The target is VP5 from Microviridae.

Target sequence, possibly one domain of the protein: MILNIYAIRDTKSGYMNPTFELNDAVAMRNFQYACQQTDSMLFACASDFELYQIGWYNTETGSIEDGIPHRFLCSGTDAVMAELNKKE

Starting nanobody, numbered sequentially along the chain: QVQLVESGGGLVQAGGSLRLSCAASGLTLSSRLSGWFRQAPGKEREFVAAILRNGSPLYADSVKGRFTISRDNSKNTQYLQMNSLKPEDTAVYYCAAVGLRGREGGRLFDYWGQGTQVTVSS

Here is the predicted structure of the unmutated complex.
Amino acid sequence: MILNIYAIRDTKSGYMNPTFELNDAVAMRNFQYACQQTDSMLFACASDFELYQIGWYNTETGSIEDGIPHRFLCSGTDAVMAELNKKE
Amino acid sequence: QVQLVESGGGLVQAGGSLRLSCAASGLTLSSRLSGWFRQAPGKEREFVAAILRNGSPLYADSVKGRFTISRDNSKNTQYLQMNSLKPEDTAVYYCAAVGLRGREGGRLFDYWGQGTQVTVSS
Repeated sequence: MILNIYAIRDTKSGYMNPTFELNDAVAMRNFQYACQQTDSMLFACASDFELYQIGWYNTETGSIEDGIPHRFLCSGTDAVMAELNKKE
Repeated sequence: QVQLVESGGGLVQAGGSLRLSCAASGLTLSSRLSGWFRQAPGKEREFVAAILRNGSPLYADSVKGRFTISRDNSKNTQYLQMNSLKPEDTAVYYCAAVGLRGREGGRLFDYWGQGTQVTVSS
């Protein structure tokens, strides 16, 4: 099967280690959860972080396809905003 | 013991401006996310603006371009400059701050002020 390759971009230093996920919804949920960790840099400096899809991985052949230009999904500020817009 | 004390609310005509202040004691605003929420009569409390620990501002779509959040770390105070006010902005405005250990009691914001009334007449 084909997995999507995602990476968090730190606009100050570059791309963090990639992850392999089934689809955008899983990747965005995991990113949002990471940005909710209030003692993390992803929360403290959310404006510096962006989630991209950077490629595809074929689990049957082991081939990696590069997705240039990288596809922007959301920012750390979007993830924090989702929390801020939740009802009390 | 933590206190967040809002001031600067009042009655203003549409198109006018107000500046809200929130002085904090018992916690350091610059070490956390803090911001402003509002609640109009009969409505749920809603997010208005926040400032990240790194100083970057966040705004609800309804206030973007009209409101400006800022923080003066030396005074341990945050501000909300509200310009081009509309009757829809009428609400009690609350200062809020995130706790250092996160979601105590299932809430992101552990600390709240008592609120200041803003009334915008048409």

All structures and binding outcomes described here are computed predictions, and none comes from an experiment.

## Candidate 1: L52Q and F109N

In the starting nanobody, Leu52 of CDR2 rests against target Ala46, and Phe109 of CDR3 against target Leu84. Making both polar is predicted to destabilize the complex severely. The variant has no reliable docked position, so new contacts cannot be assigned. Amides are probably poor partners for these nonpolar helical residues, although either substitution could be responsible. The starting design remains the running best.

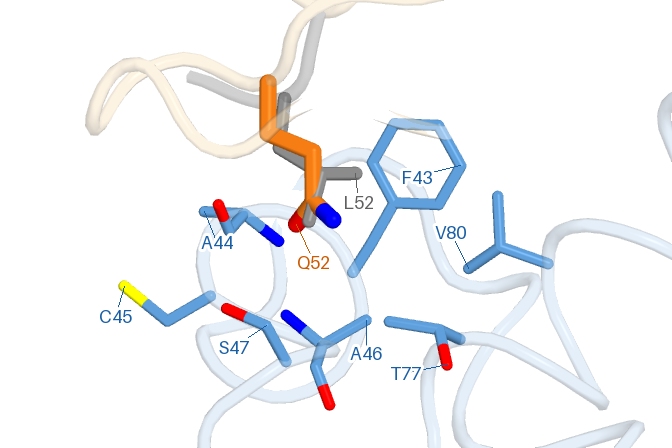
L52Q near target Ala46 and Ser47, with the old side chain in gray, the new one in orange and target residues in blue. Each close-up shows one of several predicted models, with close polar atoms joined by dashes; only those that persist from model to model count as bonds in the text.

## Candidate 2: R107K and L108H

Both substitutions fall in CDR3, where Arg107 grazes target Glu88 and Leu108 lies against target Phe43. The predicted effect is strongly negative, and the binding geometry becomes uncertain. Lysine preserves the charge at a marginal contact, so the likelier cause is the polar histidine replacing a leucine beside an aromatic ring.

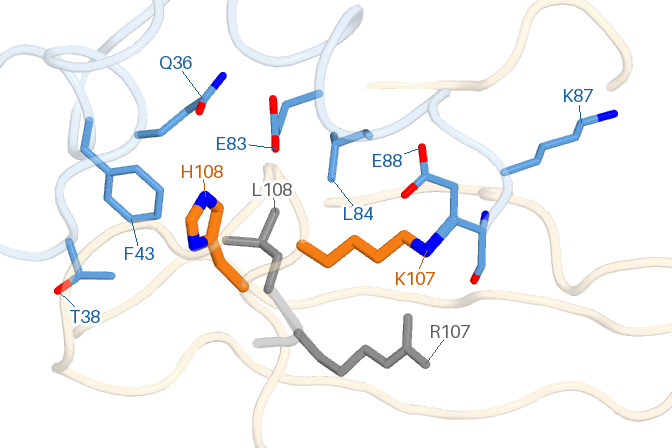
R107K and L108H with target Phe43, Glu83, Leu84 and Glu88.

## Candidate 3: L33F and R53F

Phenylalanine replaces CDR1 Leu33, which touches target Phe43, and CDR2 Arg53, which touches target Ala44. A large destabilization is predicted. Phe33 keeps its predecessor's contact and also reaches target Leu84, while Phe53 packs against Ala44 and forms a backbone hydrogen bond with it. These contacts do not explain the loss, though the rigid rings may be hard to accommodate.

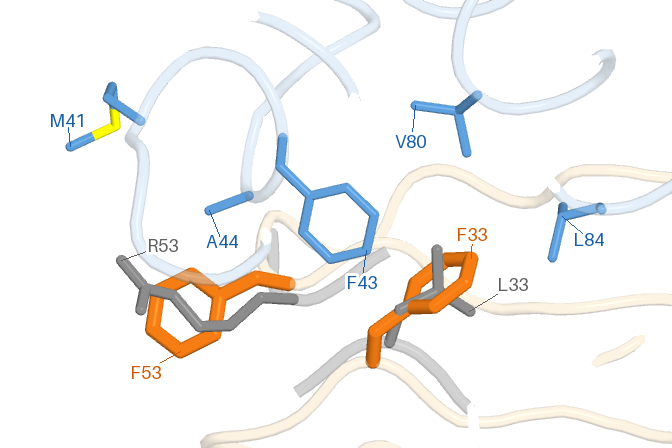
L33F and R53F with target Phe43, Ala44 and Leu84.

## Candidate 4: L33V and R53D

The same binder positions, facing target Phe43 and Ala44, now receive a shorter hydrophobic residue and an acid. This pair is predicted to destabilize the complex sharply. Val33 still touches Phe43, and Asp53 packs against Ala44 and bonds to its backbone. However, binder Asn54 loses its own backbone bond to Ala44, and binder Leu58 leaves target Val80, suggesting that CDR2 sits less well.

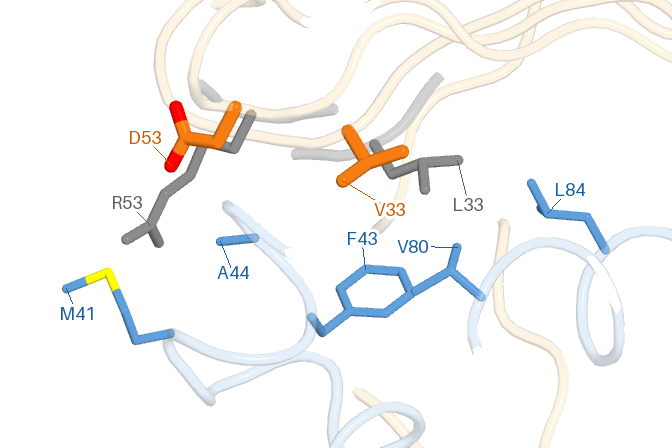
L33V and R53D with target Phe43, Ala44 and Val80.

## Candidate 5: R53Y and R103I

Binder Arg53 lies against target Ala44, and CDR3 Arg103 forms a salt bridge with target Glu83. With tyrosine and isoleucine in their places, the predicted effect is strongly negative. Tyr53 retains the packing and adds a backbone bond to Ala44, but Ile103 has no persistent partner, and framework Glu44 stops packing against target Lys87. Removing the charge that pairs with Glu83 is a plausible cause.

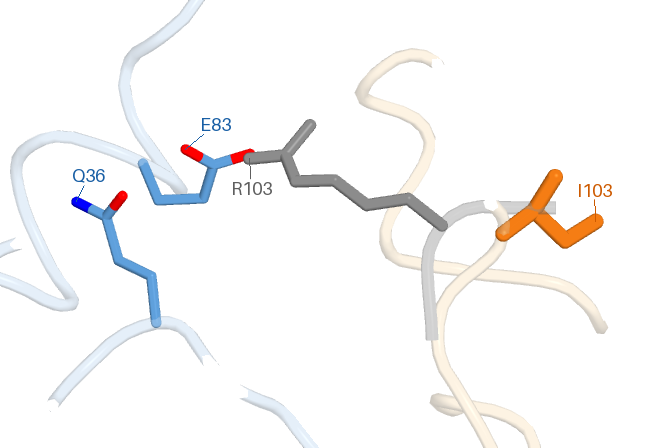
R103I with target Gln36 and Glu83.

## Candidate 6: R103P and F109I

This candidate alters two CDR3 contacts, the salt bridge from Arg103 to target Glu83 and the packing of Phe109 against target Leu84. It is predicted to destabilize the complex. The nanobody shifts, with Pro103 meeting target Gln37 and Ile109 finding no steady partner. Binder Asn54 also loses its backbone bond to target Ala44, and binder Leu58 its contact with target Val80. Hydrophobicity alone appears insufficient at position 109, where isoleucine may lack the reach.

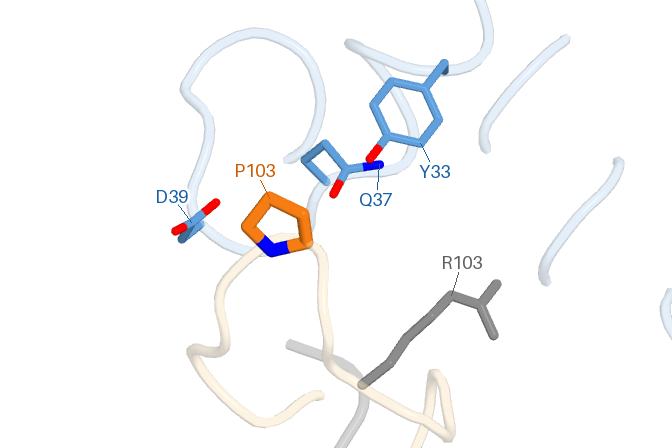
R103P with target Tyr33, Gln37 and Asp39.

## Candidate 7: L58V and L108F

CDR2 Leu58 spans Thr77, Val80 and Met81 on a target helix, while CDR3 Leu108 touches target Phe43. Shrinking the first and enlarging the second has a large negative predicted effect. Val58 no longer reaches Val80, whereas Phe108 spreads across target Thr38, Phe43, Glu83 and Leu84. The shorter valine may leave a gap, and the ring's wider contact need not mean a better fit.

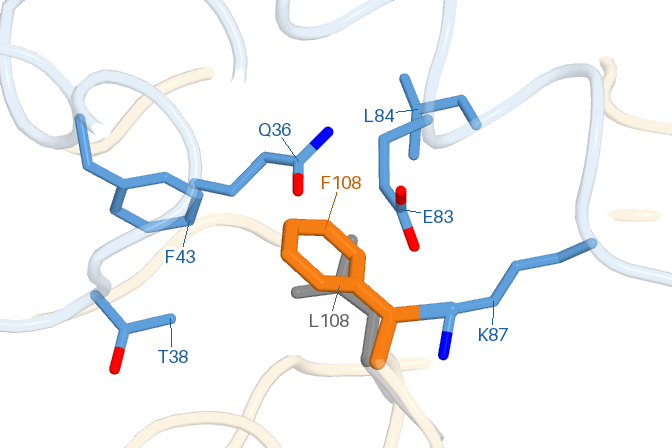
L108F with target Thr38, Phe43, Glu83 and Leu84.

## Candidate 8: G99D and L100P

In CDR3, Gly99 only brushes target Thr38, and Leu100 has no persistent target contact. The predicted effect of these substitutions is positive. Asp99 still only brushes Thr38, and Pro100 lightly touches target Thr38 and Asp39, so direct contacts explain little. Replacing a flexible glycine and adding a proline may hold the loop nearer its bound shape. Both substitutions are carried forward in the new running best.

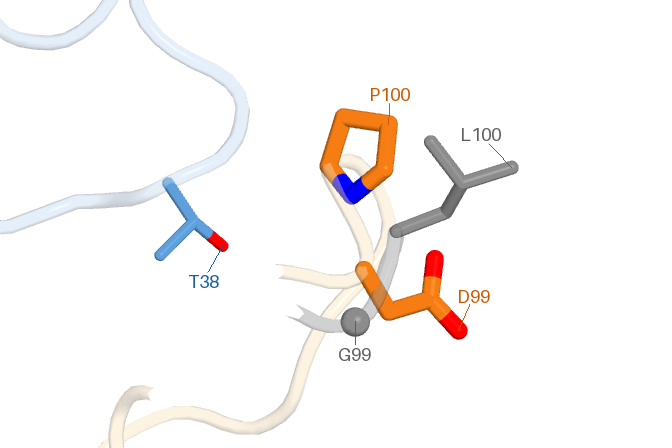
G99D and L100P beside target Thr38.

## Candidate 9: R53Q and V98T

In the running best, Arg53 packs against target Ala44 and bonds to its backbone, while CDR3 Val98 touches target Thr38 and Phe43. The pair is predicted to stabilize the complex. Gln53 keeps the packing without the backbone bond, and Thr98 keeps both of valine's partners. Elsewhere, binder Arg103 gains a hydrogen bond to the backbone of target Gln36, and binder Leu108 reaches target Leu84. Threonine offers valine's shape with a hydroxyl and may help CDR3 settle, but the credit cannot be divided. Both substitutions join the running best.

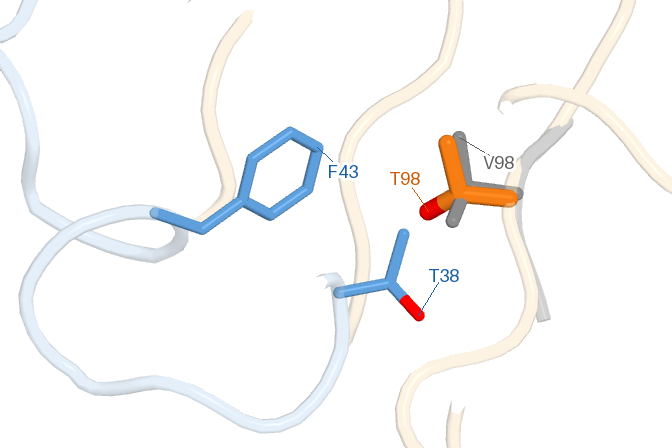
V98T with target Thr38 and Phe43.

## Candidate 10: L58H and P100Y

Binder Leu58 covers target Thr77, Val80 and Met81, and binder Pro100 skims target Thr38 and Asp39. With histidine and tyrosine at these positions, the predicted effect is strongly negative, and no dependable binding arrangement emerges. Histidine probably suits the largely nonpolar helix face poorly, while tyrosine gives up any loop restraint that proline supplies.

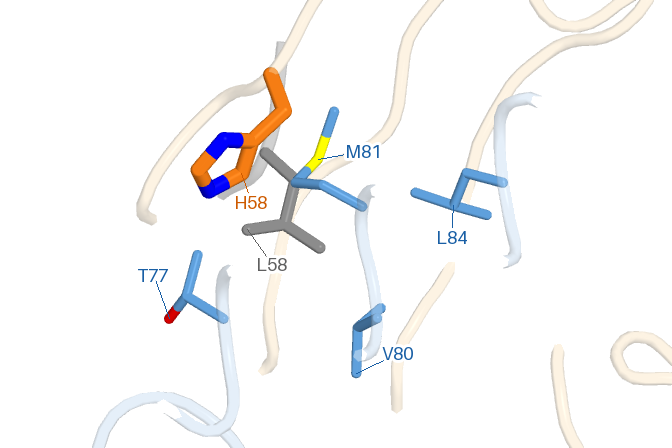
L58H with target Thr77, Val80 and Met81.

## Candidate 11: S56T and G102A

Each substitution adds a methyl group. CDR2 Ser56 hydrogen-bonds to target Ser47, and the backbone of CDR3 Gly102 to target Thr38. Together they are predicted to destabilize the complex. Thr56 keeps its bond and adds packing against Ser47, but Ala102 only grazes Thr38. Binder Thr98 loses both its contacts, and binder Leu52 loses one with Ser47. The loop may need glycine's conformational freedom to present its backbone to Thr38.

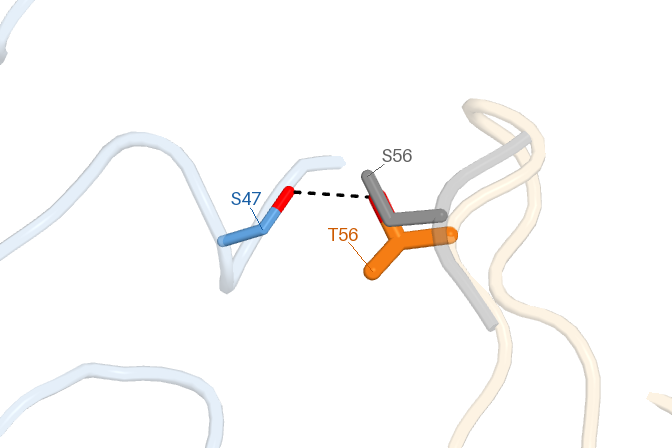
S56T beside target Ser47.

## Candidate 12: P100L and E104R

This candidate restores leucine in place of Pro100, which lightly touches target Thr38 and Asp39, and reverses the charge of CDR3 Glu104, which has no steady target partner. The predicted effect is negative. Leu100 brushes only Asp39, Arg104 finds no lasting contact, and binder Arg103 loses its bond to target Gln36. An indirect effect on loop shape seems likely, from the missing proline, the added positive charge or both.

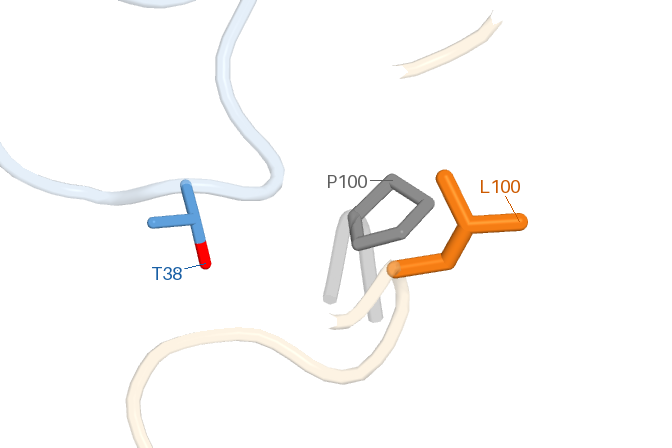
P100L beside target Thr38.

## Candidate 13: L33N and P100T

Polar residues replace binder Leu33, which rests on target Phe43, and binder Pro100, at the edge of target Thr38 and Asp39. A large destabilization is predicted. Asn33 still touches Phe43 and hydrogen-bonds to its backbone, and Thr100 keeps proline's light contacts. However, binder Arg103 loses its Gln36 bond and Thr38 packing on the target, and binder Leu52 leaves target Ser47. The new bond may not repay the cost of burying an amide, and CDR3 may be looser.

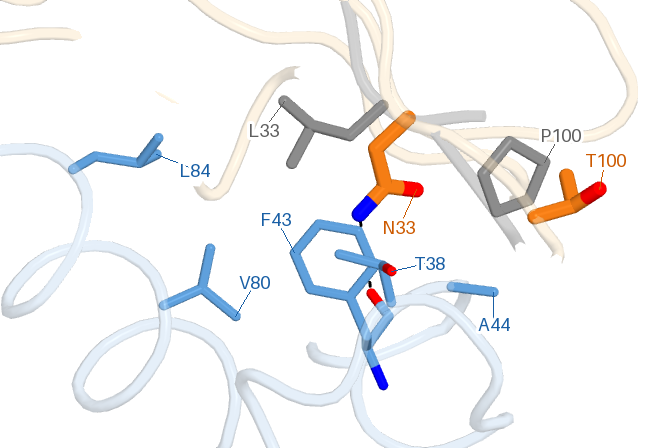
L33N and P100T with target Thr38, Phe43 and Ala44.

## Candidate 14: R103Y and F109S

Binder Arg103 now engages three target residues, bonding to the Gln36 backbone, packing against and bonding to Thr38, and pairing with Glu83. Binder Phe109 covers target Leu84. Replacing both is predicted to destabilize the complex greatly, and the variant cannot be placed with confidence. Tyrosine cannot form the salt bridge and serine offers little nonpolar surface, so two anchors are probably lost together.

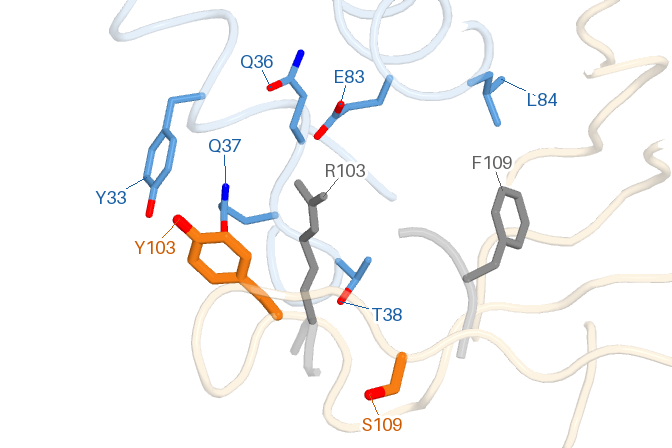
R103Y and F109S with target Gln36, Thr38, Glu83 and Leu84.

## Candidate 15: N54L and L108I

CDR2 Asn54 bonds to the backbone of target Ala44, touches target Cys45 and hydrogen-bonds to target Ser47. Binder Leu108 contacts target Phe43, Glu83 and Leu84. The predicted effect is large and negative. Leu54 retains only the Cys45 contact, and Ile108 trades Leu84 for target Thr38. Binder Leu52 loses its packing, and binder Arg103 its bond to target Gln36. Leucine's side chain cannot hydrogen-bond, which may unseat CDR2, and isoleucine's different branching may add to the loss.

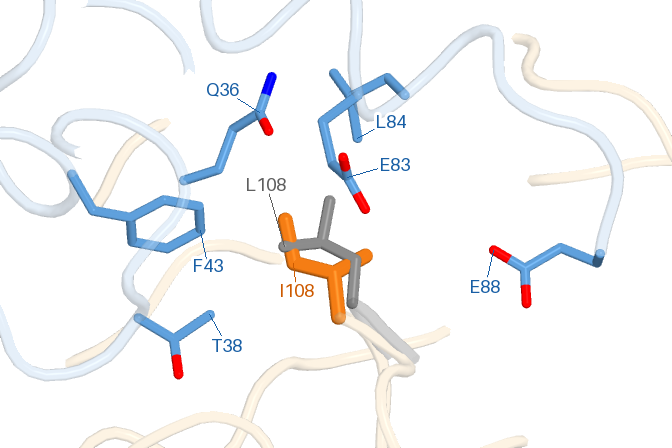
L108I with target Thr38, Phe43, Glu83 and Leu84.

## Candidate 16: L52F and R103K

Binder Leu52 lies against target Ala46 and Ser47, while binder Arg103 links target Gln36, Thr38 and Glu83. The substitutions preserve hydrophobicity and charge, respectively, and their predicted effect is strongly negative. Phe52 touches Ala46 and target Val80, and neighboring Asn54 loses all its target contacts. Lys103 keeps the hydrogen bonds but loses the salt bridge and Thr38 packing. The ring probably displaces CDR2, and lysine appears unable to match arginine's reach.

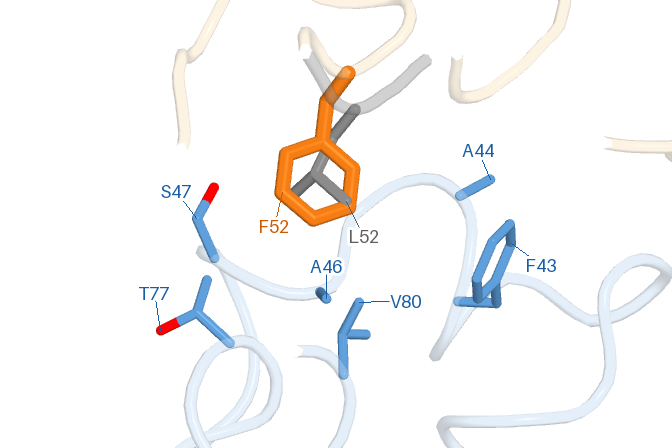
L52F with target Ala46, Ser47 and Val80.

## Candidate 17: L52E and R101S

Here glutamate replaces binder Leu52, beside target Ala46 and Ser47, and serine replaces CDR3 Arg101, which grazes target Asp39. The complex is predicted to be much less stable. Glu52 keeps the Ala46 contact and hydrogen-bonds to Ser47, while Ser101 has no steady partner. Binder Asn54 loses its backbone bond to target Ala44, and binder Leu58 leaves target Val80. The new bonds probably fail to offset placing a charge in a site that suits leucine.

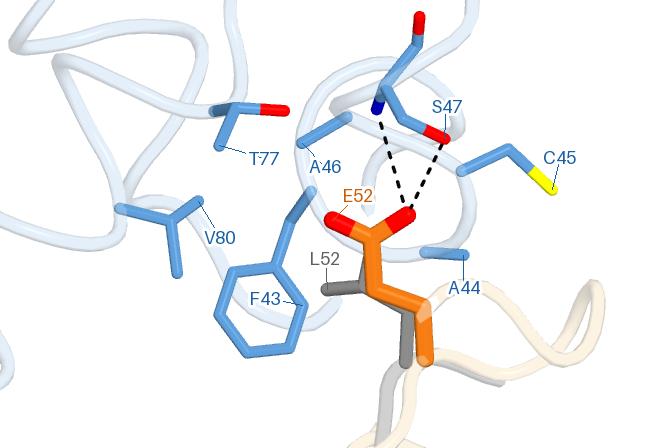
L52E with target Ala44, Ala46 and Ser47.

## Candidate 18: D99H and L108F

In the running best, the backbone of Asp99 bonds to target Thr38, and Leu108 touches target Phe43, Glu83 and Leu84. This pair is predicted to destabilize the complex. His99 keeps the bond, Phe108 adds contact with Thr38, and framework Glu44 gains a salt bridge to target Lys87. However, binder Thr98 leaves Phe43, and binder Arg103 loses its hold on Thr38. The larger ring may crowd its neighbors, though histidine could also contribute.

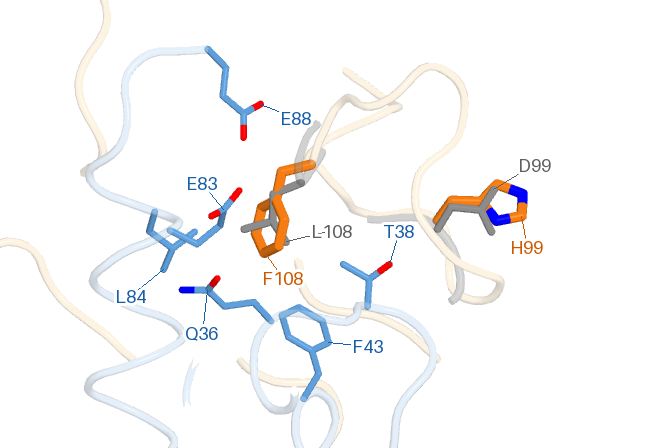
D99H and L108F with target Thr38, Phe43, Glu83 and Leu84.

## Candidate 19: D99G and F109Y

Binder Asp99, whose backbone bonds to target Thr38, reverts to glycine, and binder Phe109, against target Leu84, gains a hydroxyl. The predicted effect is strongly negative. Tyr109 still packs against Leu84, but Gly99 has no persistent contact, and binder Arg103 loses its links to target Gln36 and Thr38. This fits the idea that glycine loosens CDR3, although a penalty from the hydroxyl cannot be excluded.

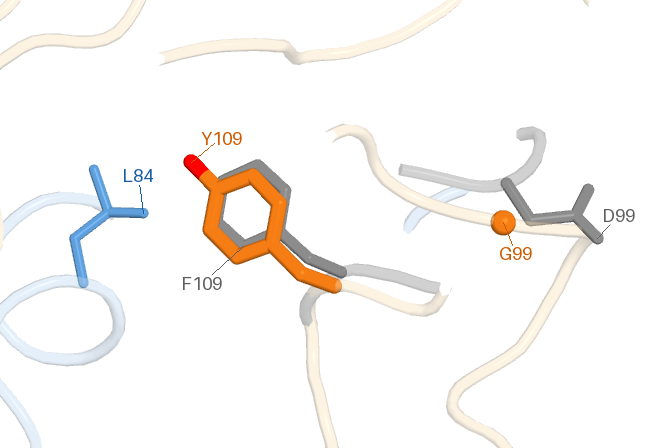
D99G and F109Y, shown with target Leu84.

## Final design and preferences of the target

Candidate 9 is the best design overall, carrying R53Q, V98T, G99D and L100P. Its interface is modelled with confidence, and it is predicted to form a much more stable complex than the starting nanobody.

Final sequence: QVQLVESGGGLVQAGGSLRLSCAASGLTLSSRLSGWFRQAPGKEREFVAAILQNGSPLYADSVKGRFTISRDNSKNTQYLQMNSLKPEDTAVYYCAATDPRGREGGRLFDYWGQGTQVTVSS

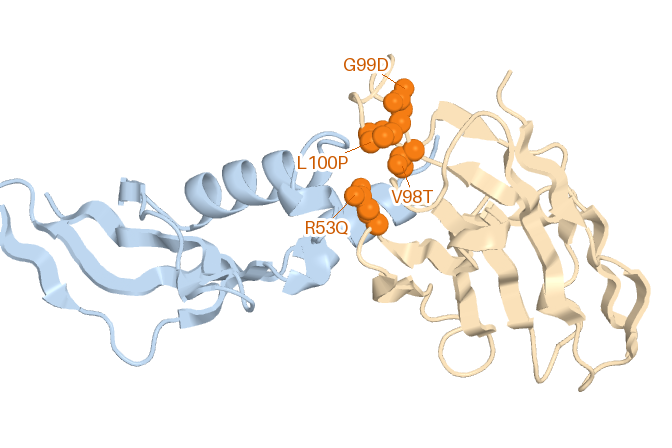
The final complex, with the target in pale blue, the binder in pale orange and the side chains that differ from the start as orange spheres.

Because every candidate pairs two substitutions, preferences at single positions remain inferences. The predictions favor well-fitted hydrophobic side chains over the target's helices: binder Leu33 and Leu108 against Phe43, Leu52 against Ala46, Leu58 across Thr77, Val80 and Met81, and Phe109 against Leu84. Framework Phe47, which is never varied, also covers target Met81 and Leu84.

The favored polar anchors are binder Asn54 and Ser56, bonding to target Ser47, and binder Arg103, linking target Gln36, Thr38 and Glu83. Near target Thr38, the predictions favor a CDR3 with Thr98, Asp99, Pro100 and Gly102, probably in part for the shape these give the loop. In CDR2, glutamine can replace arginine beside target Ala44.

The predictions argue against polar, shortened or aromatic replacements for the interface leucines, and against replacing binder Arg103 or Phe109 even with close relatives. An added contact appears to be worth little when neighboring residues lose theirs.